How can an antibody grip a surface where greasy side chains sit beside both positive and negative charges? Covering nonpolar groups is generally rewarding, but burying a charge without a partner is costly. The site on this target, a bacterial DUF2442 domain-containing protein, poses that problem across helices, strands and loops. All structures and binding outcomes here come from computation, not experiment.

Target sequence: MDITHVEAIANHRLRVTFREHGSKIFDLRPYLGKGIFKELKNERYFRKVRIVRGGIEWPHQQDLSAETLYYRSVPLR

Starting antibody Fv: VH: QVQLQQSGPELVKPGASVKISCKASGYIFDLDTSSWVKQRPGEGPEWIGRILMEVGKSSSTGKFKDKATLTADKSSNTAYIHLSSLTSEDSAVYFCARRDPLANRYYWGQGTTLTVSS VL: DIQMTQSPASLSASVGEAVTITCRLSENVYNYLAWYQQKQGKSPQLLVYRASNLAEGVPSRFSGSGSGTQFSLKINSLQPEDFGTYYCQHRSHDSYTFGGGTKLEIK

Predicted complex (target, then binder):
Amino acid sequence: MDITHVEAIANHRLRVTFREHGSKIFDLRPYLGKGIFKELKNERYFRKVRIVRGGIEWPHQQDLSAETLYYRSVPLR
Amino acid sequence: QVQLQQSGPELVKPGASVKISCKASGYIFDLDTSSWVKQRPGEGPEWIGRILMEVGKSSSTGKFKDKATLTADKSSNTAYIHLSSLTSEDSAVYFCARRDPLANRYYWGQGTTLTVSS
Amino acid sequence: DIQMTQSPASLSASVGEAVTITCRLSENVYNYLAWYQQKQGKSPQLLVYRASNLAEGVPSRFSGSGSGTQFSLKINSLQPEDFGTYYCQHRSHDSYTFGGGTKLEIK
């Protein structure tokens, strides 16, 4: 699963675009109270997400794999 | 505290199949993946594949495509590796591992020794 | 096919010394390189991820460095519990490759 675009959108969600599989929405809200993902509550920090090989990451080492994003996201409308 | 407990050692004949389990206890986040690693005596570890526990989707290297099947039972928080058509080359210690991305932590099972002997 | 070469293959050192283990790869893997410690009869344990980040609970005497095709693990002030075998690991999207290992013996 190759990610070509990631965008932080309202309500701590990500719009993730996959090469050949379209865009999907991943909701971070269930995880904002857990471990190092607590830092993602800050909207300015949440927007610092970037594409890396095999997934996405934030500056302080929060990451999600492309497979997790693909299979756990819902289709974009 | 997360602990991974693997099933006990297996002594089997060539041609048989075996299923090794890896049960996690303690709190596990639903973003977990479970990985499997093979290690023959005197050799380095060899990655087999992984499974996304929540959705049951797995991937493995081509070398293990026809040898290993990875499955998961989310309700019991247990991952499985099924090894088929066993030969002496399958004799090894098999480890499970999990990564919790929410805590950025890695957990390993104690290993399961498989001996394939005539 | 990424080829990984660890050096040295074996190493003896005294408690309190510093040692460096290297890992060279046939392709650029950016910073997607991990280091593991394995004691005999035990599972591998993560020491360093993404080239230079210490895993939780790993003593600060361990440090990782490098990027691209060459990486190093340094252990400052060796302790008796540091003996064992050390592996580098490259993580690709679809597979994970381990190096051949470095056996560290403490005198």
């Amino acid at each position: 699963m190759d990610i070509t675009h990631v965008e932080a959108i309202a309500n701590h969600r990500l719009r993730v675009t996959f090469r050949e599989h379209g865009s999907k929405i991943f909701d971070l809200r269930p995880y904002l109270g857990k471990g190092i993902f607590k830092e993602l509550k800050n909207e300015r920090y949440f927007r610092k997400v970037r594409i890396v090989r095999g997934g996405i990451e934030w500056p302080h080492q929060q990451d999600l794999s492309a497979e997790t994003l693909y299979y756990r996201s819902v289709p974009l409308r | 505290q997360v602990q991974l407990q693997q099933s006990g050692p297996e002594l089997v004949k060539p041609g048989a199949s075996v299923k090794i389990s890896c049960k996690a206890s303690g709190y596990i986040f639903d973003l977990d993946t479970s990985s499997w690693v093979k290690q023959r005596p005197g050799e380095g570890p060899e990655w087999i594949g992984r499974i996304l526990m929540e959705v049951g989707k797995s991937s493995s290297t081509g070398k293990f495509k026809d040898k290993a099947t990875l499955t998961a039972d989310k309700s019991s928080n247990t991952a499985y590796i099924h090894l088929s058509s066993l030969t002496s080359e399958d004799s090894a210690v098999y480890f499970c591992a999990r990564r919790d991305p929410l805590a950025n932590r890695y957990y390993w099972g104690q290993g399961t020794t498989l001996t394939v002997s005539s | 096919d990424i080829q990984m070469t660890q050096s040295p293959a074996s190493l003896s050192a005294s408690v309190g010394e510093a040692v460096t283990i290297t890992c060279r790869l046939s392709e650029n893997v950016y910073n997607y390189l991990a280091w593991y410690q394995q004691k005999q009869g035990k599972s591998p344990q993560l020491l360093v991820y993404r080239a230079s980040n210490l895993a939780e609970g790993v003593p600060s005497r361990f440090s990782g460095s490098g990027s691209g095709t060459q990486f190093s693990l340094k252990i400052n002030s060796l302790q008796p519990e540091d003996f064992g075998t050390y592996y580098c690991q490259h993580r690709s999207h679809d597979s994970y490759t381990f190096g051949g290992g470095t056996k560290l013996e403490i005198k």

Numbering runs sequentially along each chain. Each variant is made from, and compared with, the best design so far, called the baseline.

## Variant 1

Q: Is heavy-chain L52P favourable or unfavourable for binding?

A: Unfavourable, by prediction. Proline packs against the target's Glu67 and Tyr71, as this CDR-H2 leucine does. However, heavy-chain Lys57 leaves Tyr71, and heavy-chain Asp30 loses its bonds to target Tyr31 and the Arg72 side chain. New salt bridges form but apparently cannot compensate.

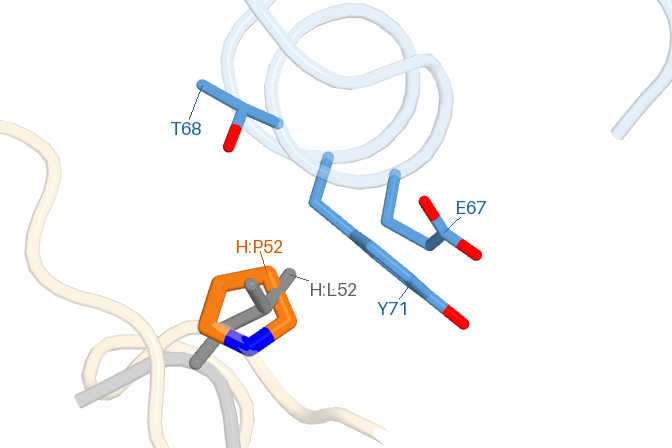
Heavy-chain L52P with target Glu67, Thr68 and Tyr71; close-ups show old side chains gray, new ones orange and target residues blue. Here and below, any dashes link polar atoms that lie close in one sampled model; the text counts only contacts that most of the models share.

## Variant 2

Q: What is the binding consequence of heavy-chain E54M?

A: Greatly reduced predicted binding. The CDR-H2 glutamate lies against target Arg72, while the methionine variant cannot be placed reliably. Negative charge may matter beside that arginine.

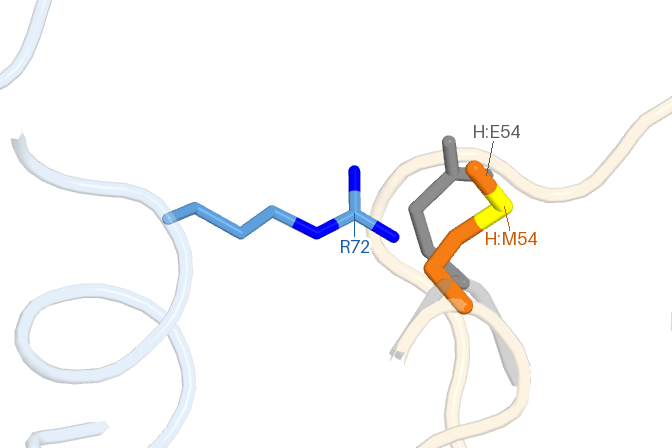
Heavy-chain E54M with target Arg72.

## Variant 3

Q: Does heavy-chain L31M reduce the hold on the target?

A: Yes, the modelled hold weakens. This CDR-H1 leucine rests on target Tyr31, and methionine also reaches Leu64 and Thr68. Heavy-chain Asp30 and Leu102 both lose Tyr31, so the longer side chain may unsettle its neighbours.

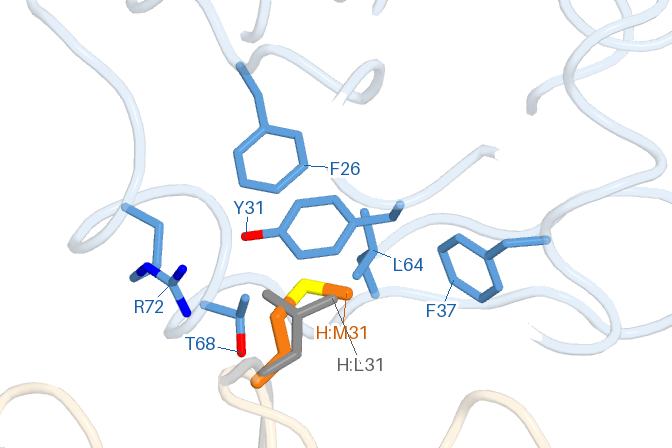
Heavy-chain L31M with target Phe26, Tyr31, Phe37, Leu64, Thr68 and Arg72.

## Variant 4

Q: Does light-chain R50V leave binding intact?

A: No, it is predicted to impair binding. The CDR-L2 arginine forms salt bridges with Glu57 and Asp63 on the target's strands. Valine, short and uncharged, makes no lasting contact.

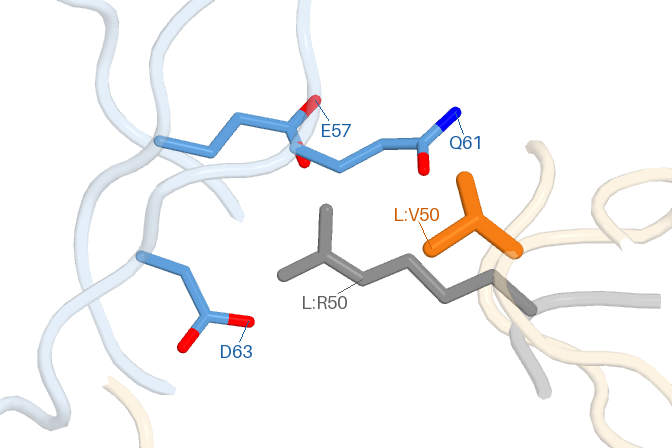
Light-chain R50V with target Glu57, Gln61 and Asp63.

## Variant 5

Q: What does heavy-chain L31F do to binding?

A: It impairs computed binding. Phenylalanine keeps leucine's contact with target Tyr31 and adds Phe26, Thr68 and Arg72. Yet heavy-chain Asp30 loses its Arg72 salt bridge and heavy-chain Leu102 leaves Tyr31, again suggesting crowding.

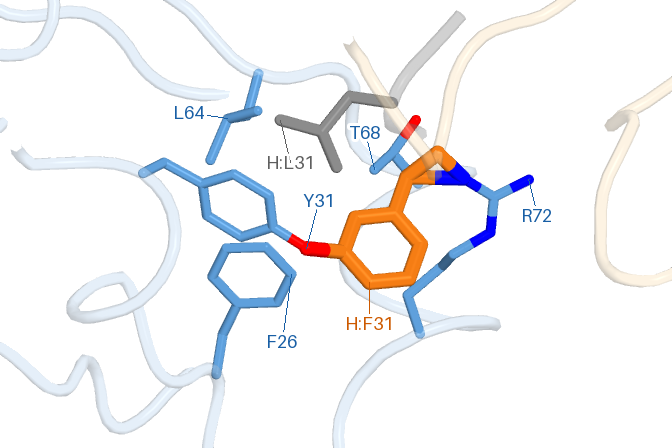
Heavy-chain L31F with target Phe26, Tyr31, Leu64, Thr68 and Arg72.

## Variant 6

Q: Does the heavy-chain D30N variant hold on more tightly?

A: Seemingly not; its predicted grip loosens. The CDR-H1 aspartate hydrogen-bonds to target Tyr31 and holds Arg72 through both backbone and salt bridge. Asparagine, similar in shape but neutral, only grazes Arg72, which points to a role for the charge.

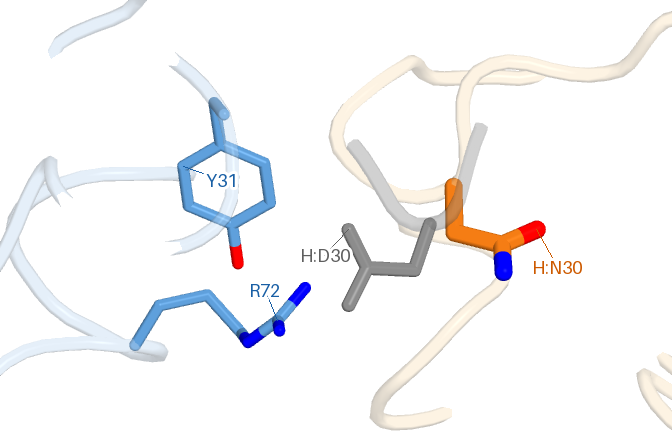
Heavy-chain D30N with target Tyr31 and Arg72.

## Variant 7

Q: Is light-chain N53D favourable or unfavourable for binding?

A: Unfavourable, in the model. Either residue at this CDR-L2 position merely brushes target Gln61. Heavy-chain Leu102 loses target Tyr31, but the contacts offer no clear explanation.

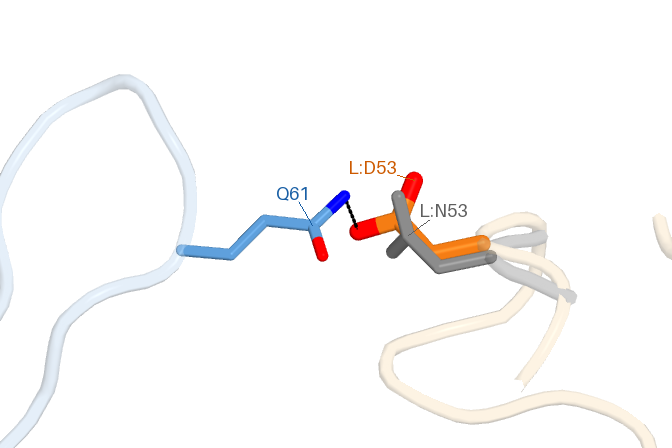
Light-chain N53D with target Gln61.

## Variant 8

Q: How does heavy-chain L31I affect binding?

A: Predicted binding falls sharply. Leucine's packing on target Tyr31 gives way to a complex with no dependable arrangement. Isoleucine is the same size but branches nearer the backbone. Together with methionine and phenylalanine, it suggests that this spot selects for shape.

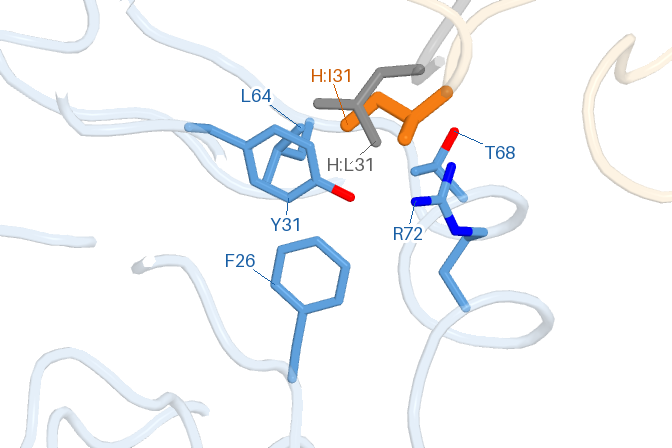
Heavy-chain L31I with target Phe26, Tyr31, Leu64, Thr68 and Arg72.

## Variant 9

Q: Does light-chain S92A weaken the hold on the target?

A: No, the predicted hold becomes firmer, and S92A joins the baseline. Neither serine nor alanine at this CDR-L3 position steadily touches the target, so contacts do not explain the gain. An effect on loop shape is possible.

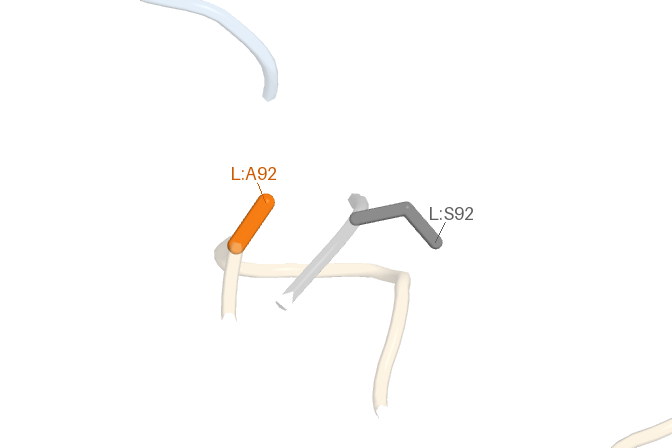
Light-chain S92A, with the old binder overlaid on the new pose and no target residue near enough to draw.

## Variant 10

Q: Does heavy-chain D30N leave binding intact in the S92A baseline?

A: No, computed binding is severely impaired. Asparagine retains the backbone hydrogen bond to target Arg72 but loses the salt bridge and Tyr31. Light-chain Tyr49 also leaves target Gln61, and light-chain His93 leaves Asp63 and Ser65, suggesting a wider shift.

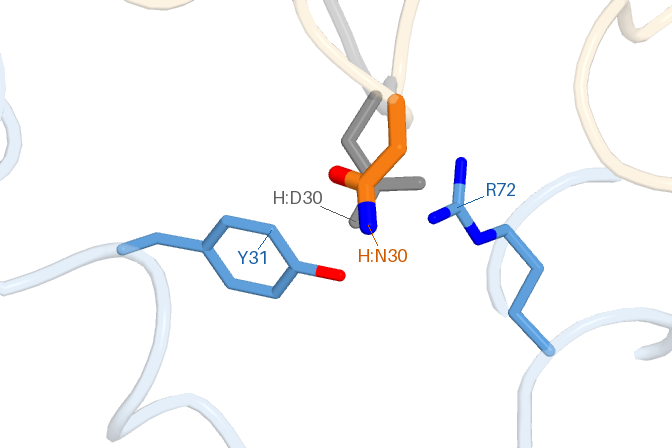
Heavy-chain D30N in the S92A baseline, with target Tyr31 and Arg72.

## Variant 11

Q: What does heavy-chain D30Y do to binding?

A: It greatly impairs predicted binding. Tyrosine lies against target Tyr31 and Lys34 but forms none of aspartate's hydrogen bonds or its Arg72 salt bridge. Aromatic packing seems a poor substitute for an acid here.

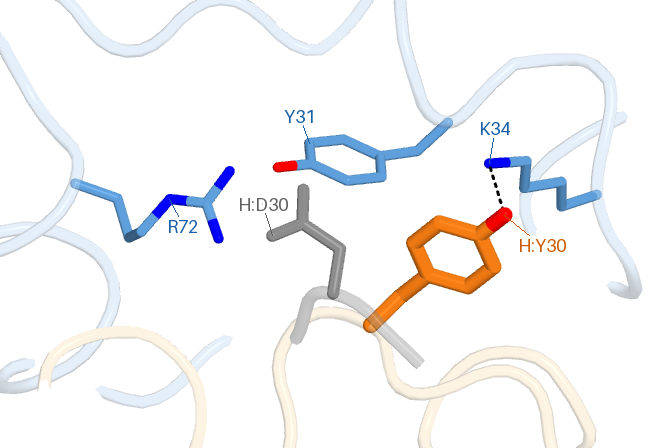
Heavy-chain D30Y with target Tyr31, Lys34 and Arg72.

## Variant 12

Q: Does the heavy-chain L102F variant hold on more tightly?

A: Seemingly yes, by prediction, and L102F joins S92A in the baseline. Both CDR-H3 residues nestle against target Tyr31, Lys34 and Phe37, with a backbone-to-backbone hydrogen bond to Ile36. The larger ring plausibly fills this aromatic patch better, although heavy-chain Asp30 loses its backbone bond to target Arg72.

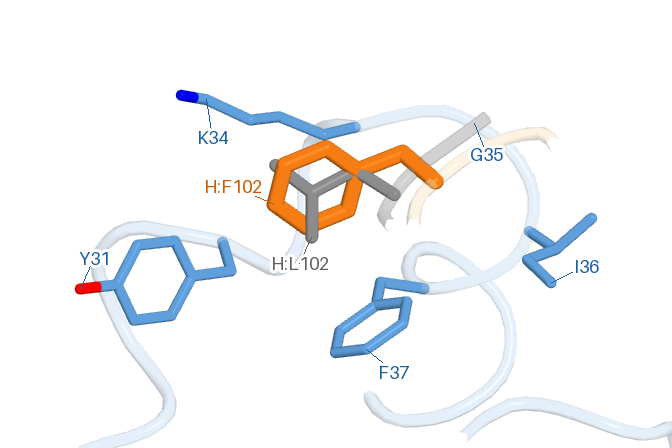
Heavy-chain L102F with target Tyr31, Lys34, Gly35, Ile36 and Phe37.

## Variant 13

Q: Is light-chain R50N favourable or unfavourable for binding?

A: It is expected to be unfavourable. Arginine pairs with target Glu57 and Asp63 and now also packs against Gln61, whereas asparagine just skims Gln61. As with valine, the reach and positive charge are gone, so polarity alone appears insufficient.

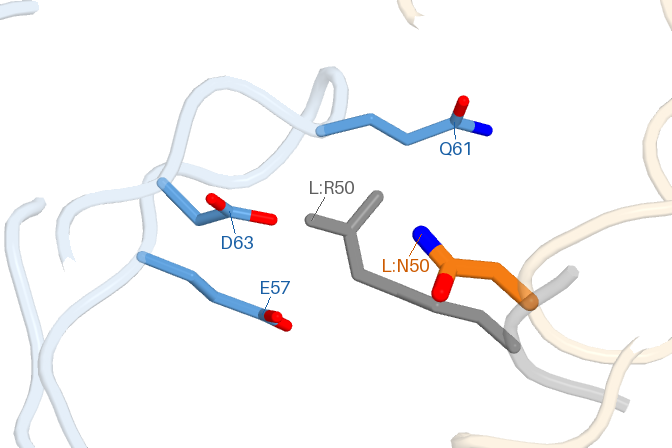
Light-chain R50N with target Glu57, Gln61 and Asp63.

## Variant 14

Q: What is the binding consequence of heavy-chain F102N?

A: Greatly reduced predicted binding, with no trustworthy pose. A small polar amide probably cannot replace the ring's nonpolar cover over target Tyr31, Lys34 and Phe37.

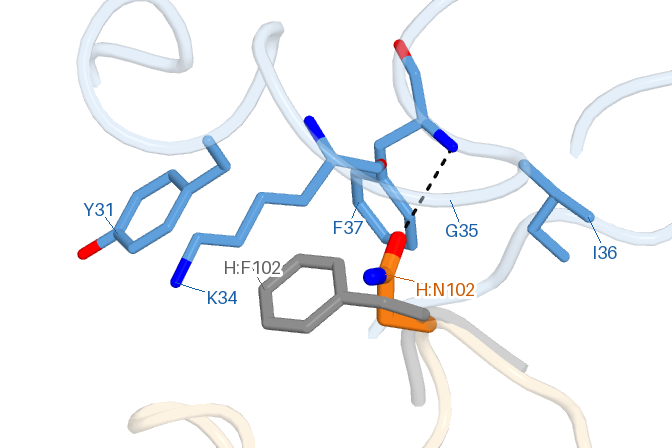
Heavy-chain F102N with target Tyr31, Lys34, Gly35, Ile36 and Phe37.

## Variant 15

Q: Does heavy-chain L52K reduce the hold on the target?

A: Yes, the modelled hold is much reduced. Lysine keeps target Glu67 and hydrogen-bonds to Ser65 and Thr68, but abandons Tyr71. Light-chain contacts with target Arg53, Glu57 and Gln61 also disappear. Since proline keeps Tyr71 and still loses ground, leucine's shape probably matters alongside its nonpolar character.

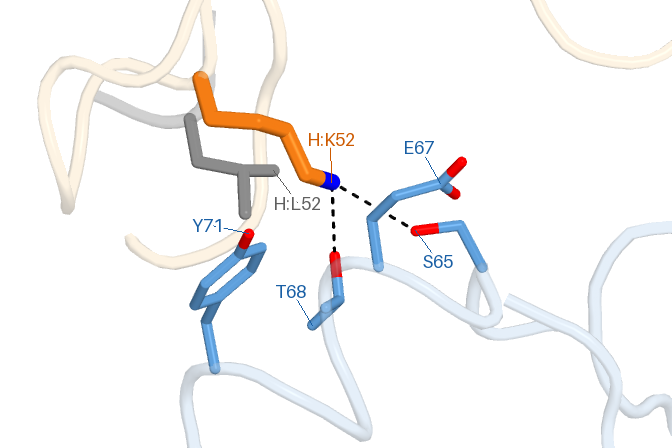
Heavy-chain L52K with target Ser65, Glu67, Thr68 and Tyr71.

## Variant 16

Q: Does light-chain Y32L leave binding intact?

A: Yes, predicted binding is essentially untouched, and the baseline stays. The CDR-L1 tyrosine packs against target Val52 and hydrogen-bonds to Glu57, while leucine makes no persistent contact. Heavy-chain Asp30 also loses its salt bridge to target Arg72, so even that pairing seems dispensable while the aspartate remains.

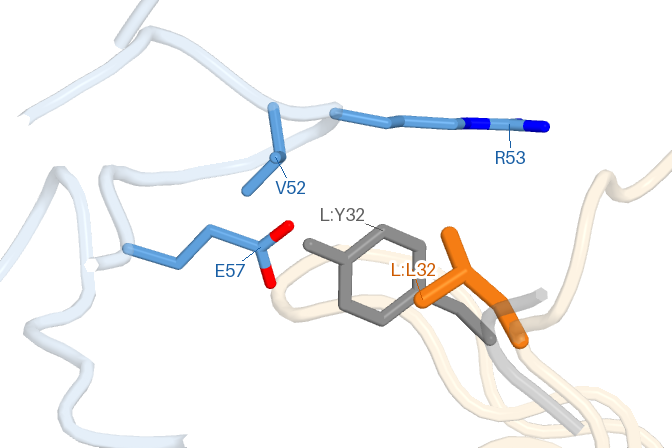
Light-chain Y32L with target Val52, Arg53 and Glu57.

## Variant 17

Q: What does light-chain V29Y do to binding?

A: It leaves computed binding about the same and is not carried forward. Unlike valine, tyrosine at this CDR-L1 position reaches target Arg53. The gain may be offset as light-chain Glu27 loses target Arg53, light-chain Tyr32 loses Glu57 and heavy-chain Val55 loses Tyr71.

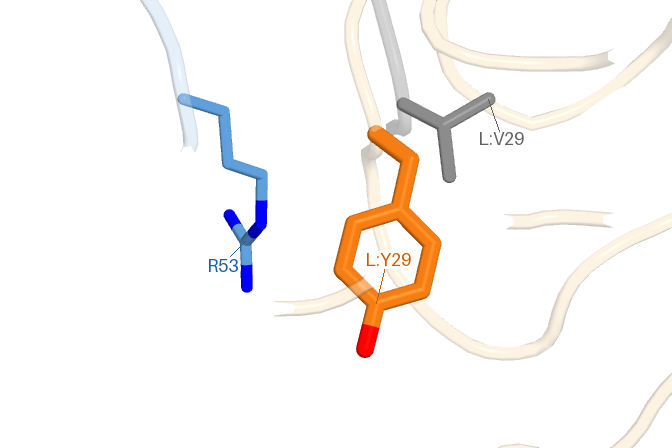
Light-chain V29Y with target Arg53.

## Variant 18

Q: Does the heavy-chain F102D variant hold on more tightly?

A: Seemingly not; its predicted grip loosens drastically, and no credible pose emerges. Aspartate removes the ring from target Tyr31, Lys34 and Phe37. Despite the nearby lysine, this patch appears to need a nonpolar partner, as asparagine also suggests.

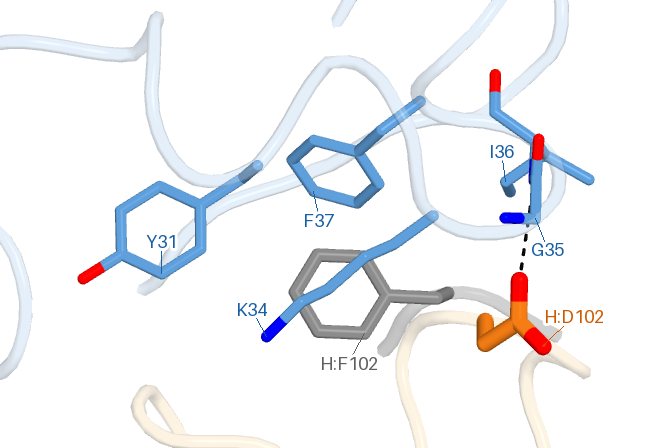
Heavy-chain F102D with target Tyr31, Lys34, Gly35, Ile36 and Phe37.

## What this target wants

The best design combines light-chain S92A with heavy-chain L102F. Its predicted binding is far better than the starting design's, with moderate confidence in the interface.

Final sequence: VH: QVQLQQSGPELVKPGASVKISCKASGYIFDLDTSSWVKQRPGEGPEWIGRILMEVGKSSSTGKFKDKATLTADKSSNTAYIHLSSLTSEDSAVYFCARRDPFANRYYWGQGTTLTVSS VL: DIQMTQSPASLSASVGEAVTITCRLSENVYNYLAWYQQKQGKSPQLLVYRASNLAEGVPSRFSGSGSGTQFSLKINSLQPEDFGTYYCQHRAHDSYTFGGGTKLEIK

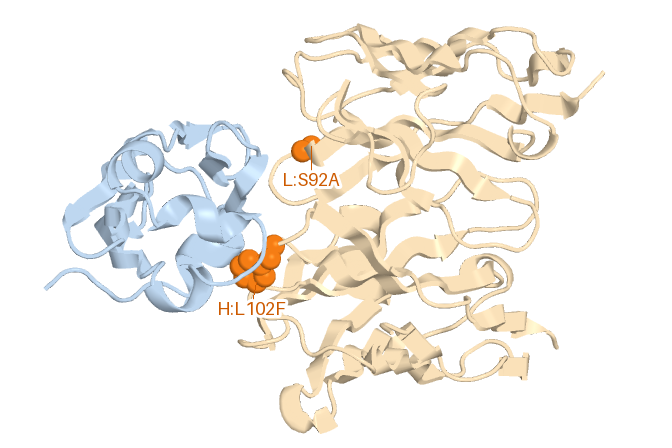
The whole final complex, with the target pale blue, the binder pale orange and side chains that differ from the start as orange spheres.

The predictions favour well-fitted nonpolar side chains on the target's helical aromatics. Heavy-chain position 102 does best with phenylalanine against Tyr31 and Phe37. Heavy-chain positions 31 and 52 prefer leucine, against Tyr31 and Tyr71 respectively.

Around these, the predictions favour complementary charges: heavy-chain Asp30 by target Lys34 and Arg72, heavy-chain Glu54 by Arg72, and light-chain Arg50 across Glu57 and Asp63. Heavy-chain Arg50 and Arg99 pair with target Glu67 and Asp63, though neither is tested. In the light chain, Ala92 and Asn53 are preferred to the alternatives tried, while positions 29 and 32 look tolerant.

The models argue against neutralising those tested charges, putting polar residues at heavy-chain 52 or 102, and reshaping heavy-chain Leu31, where extra contacts come with poorer predicted binding.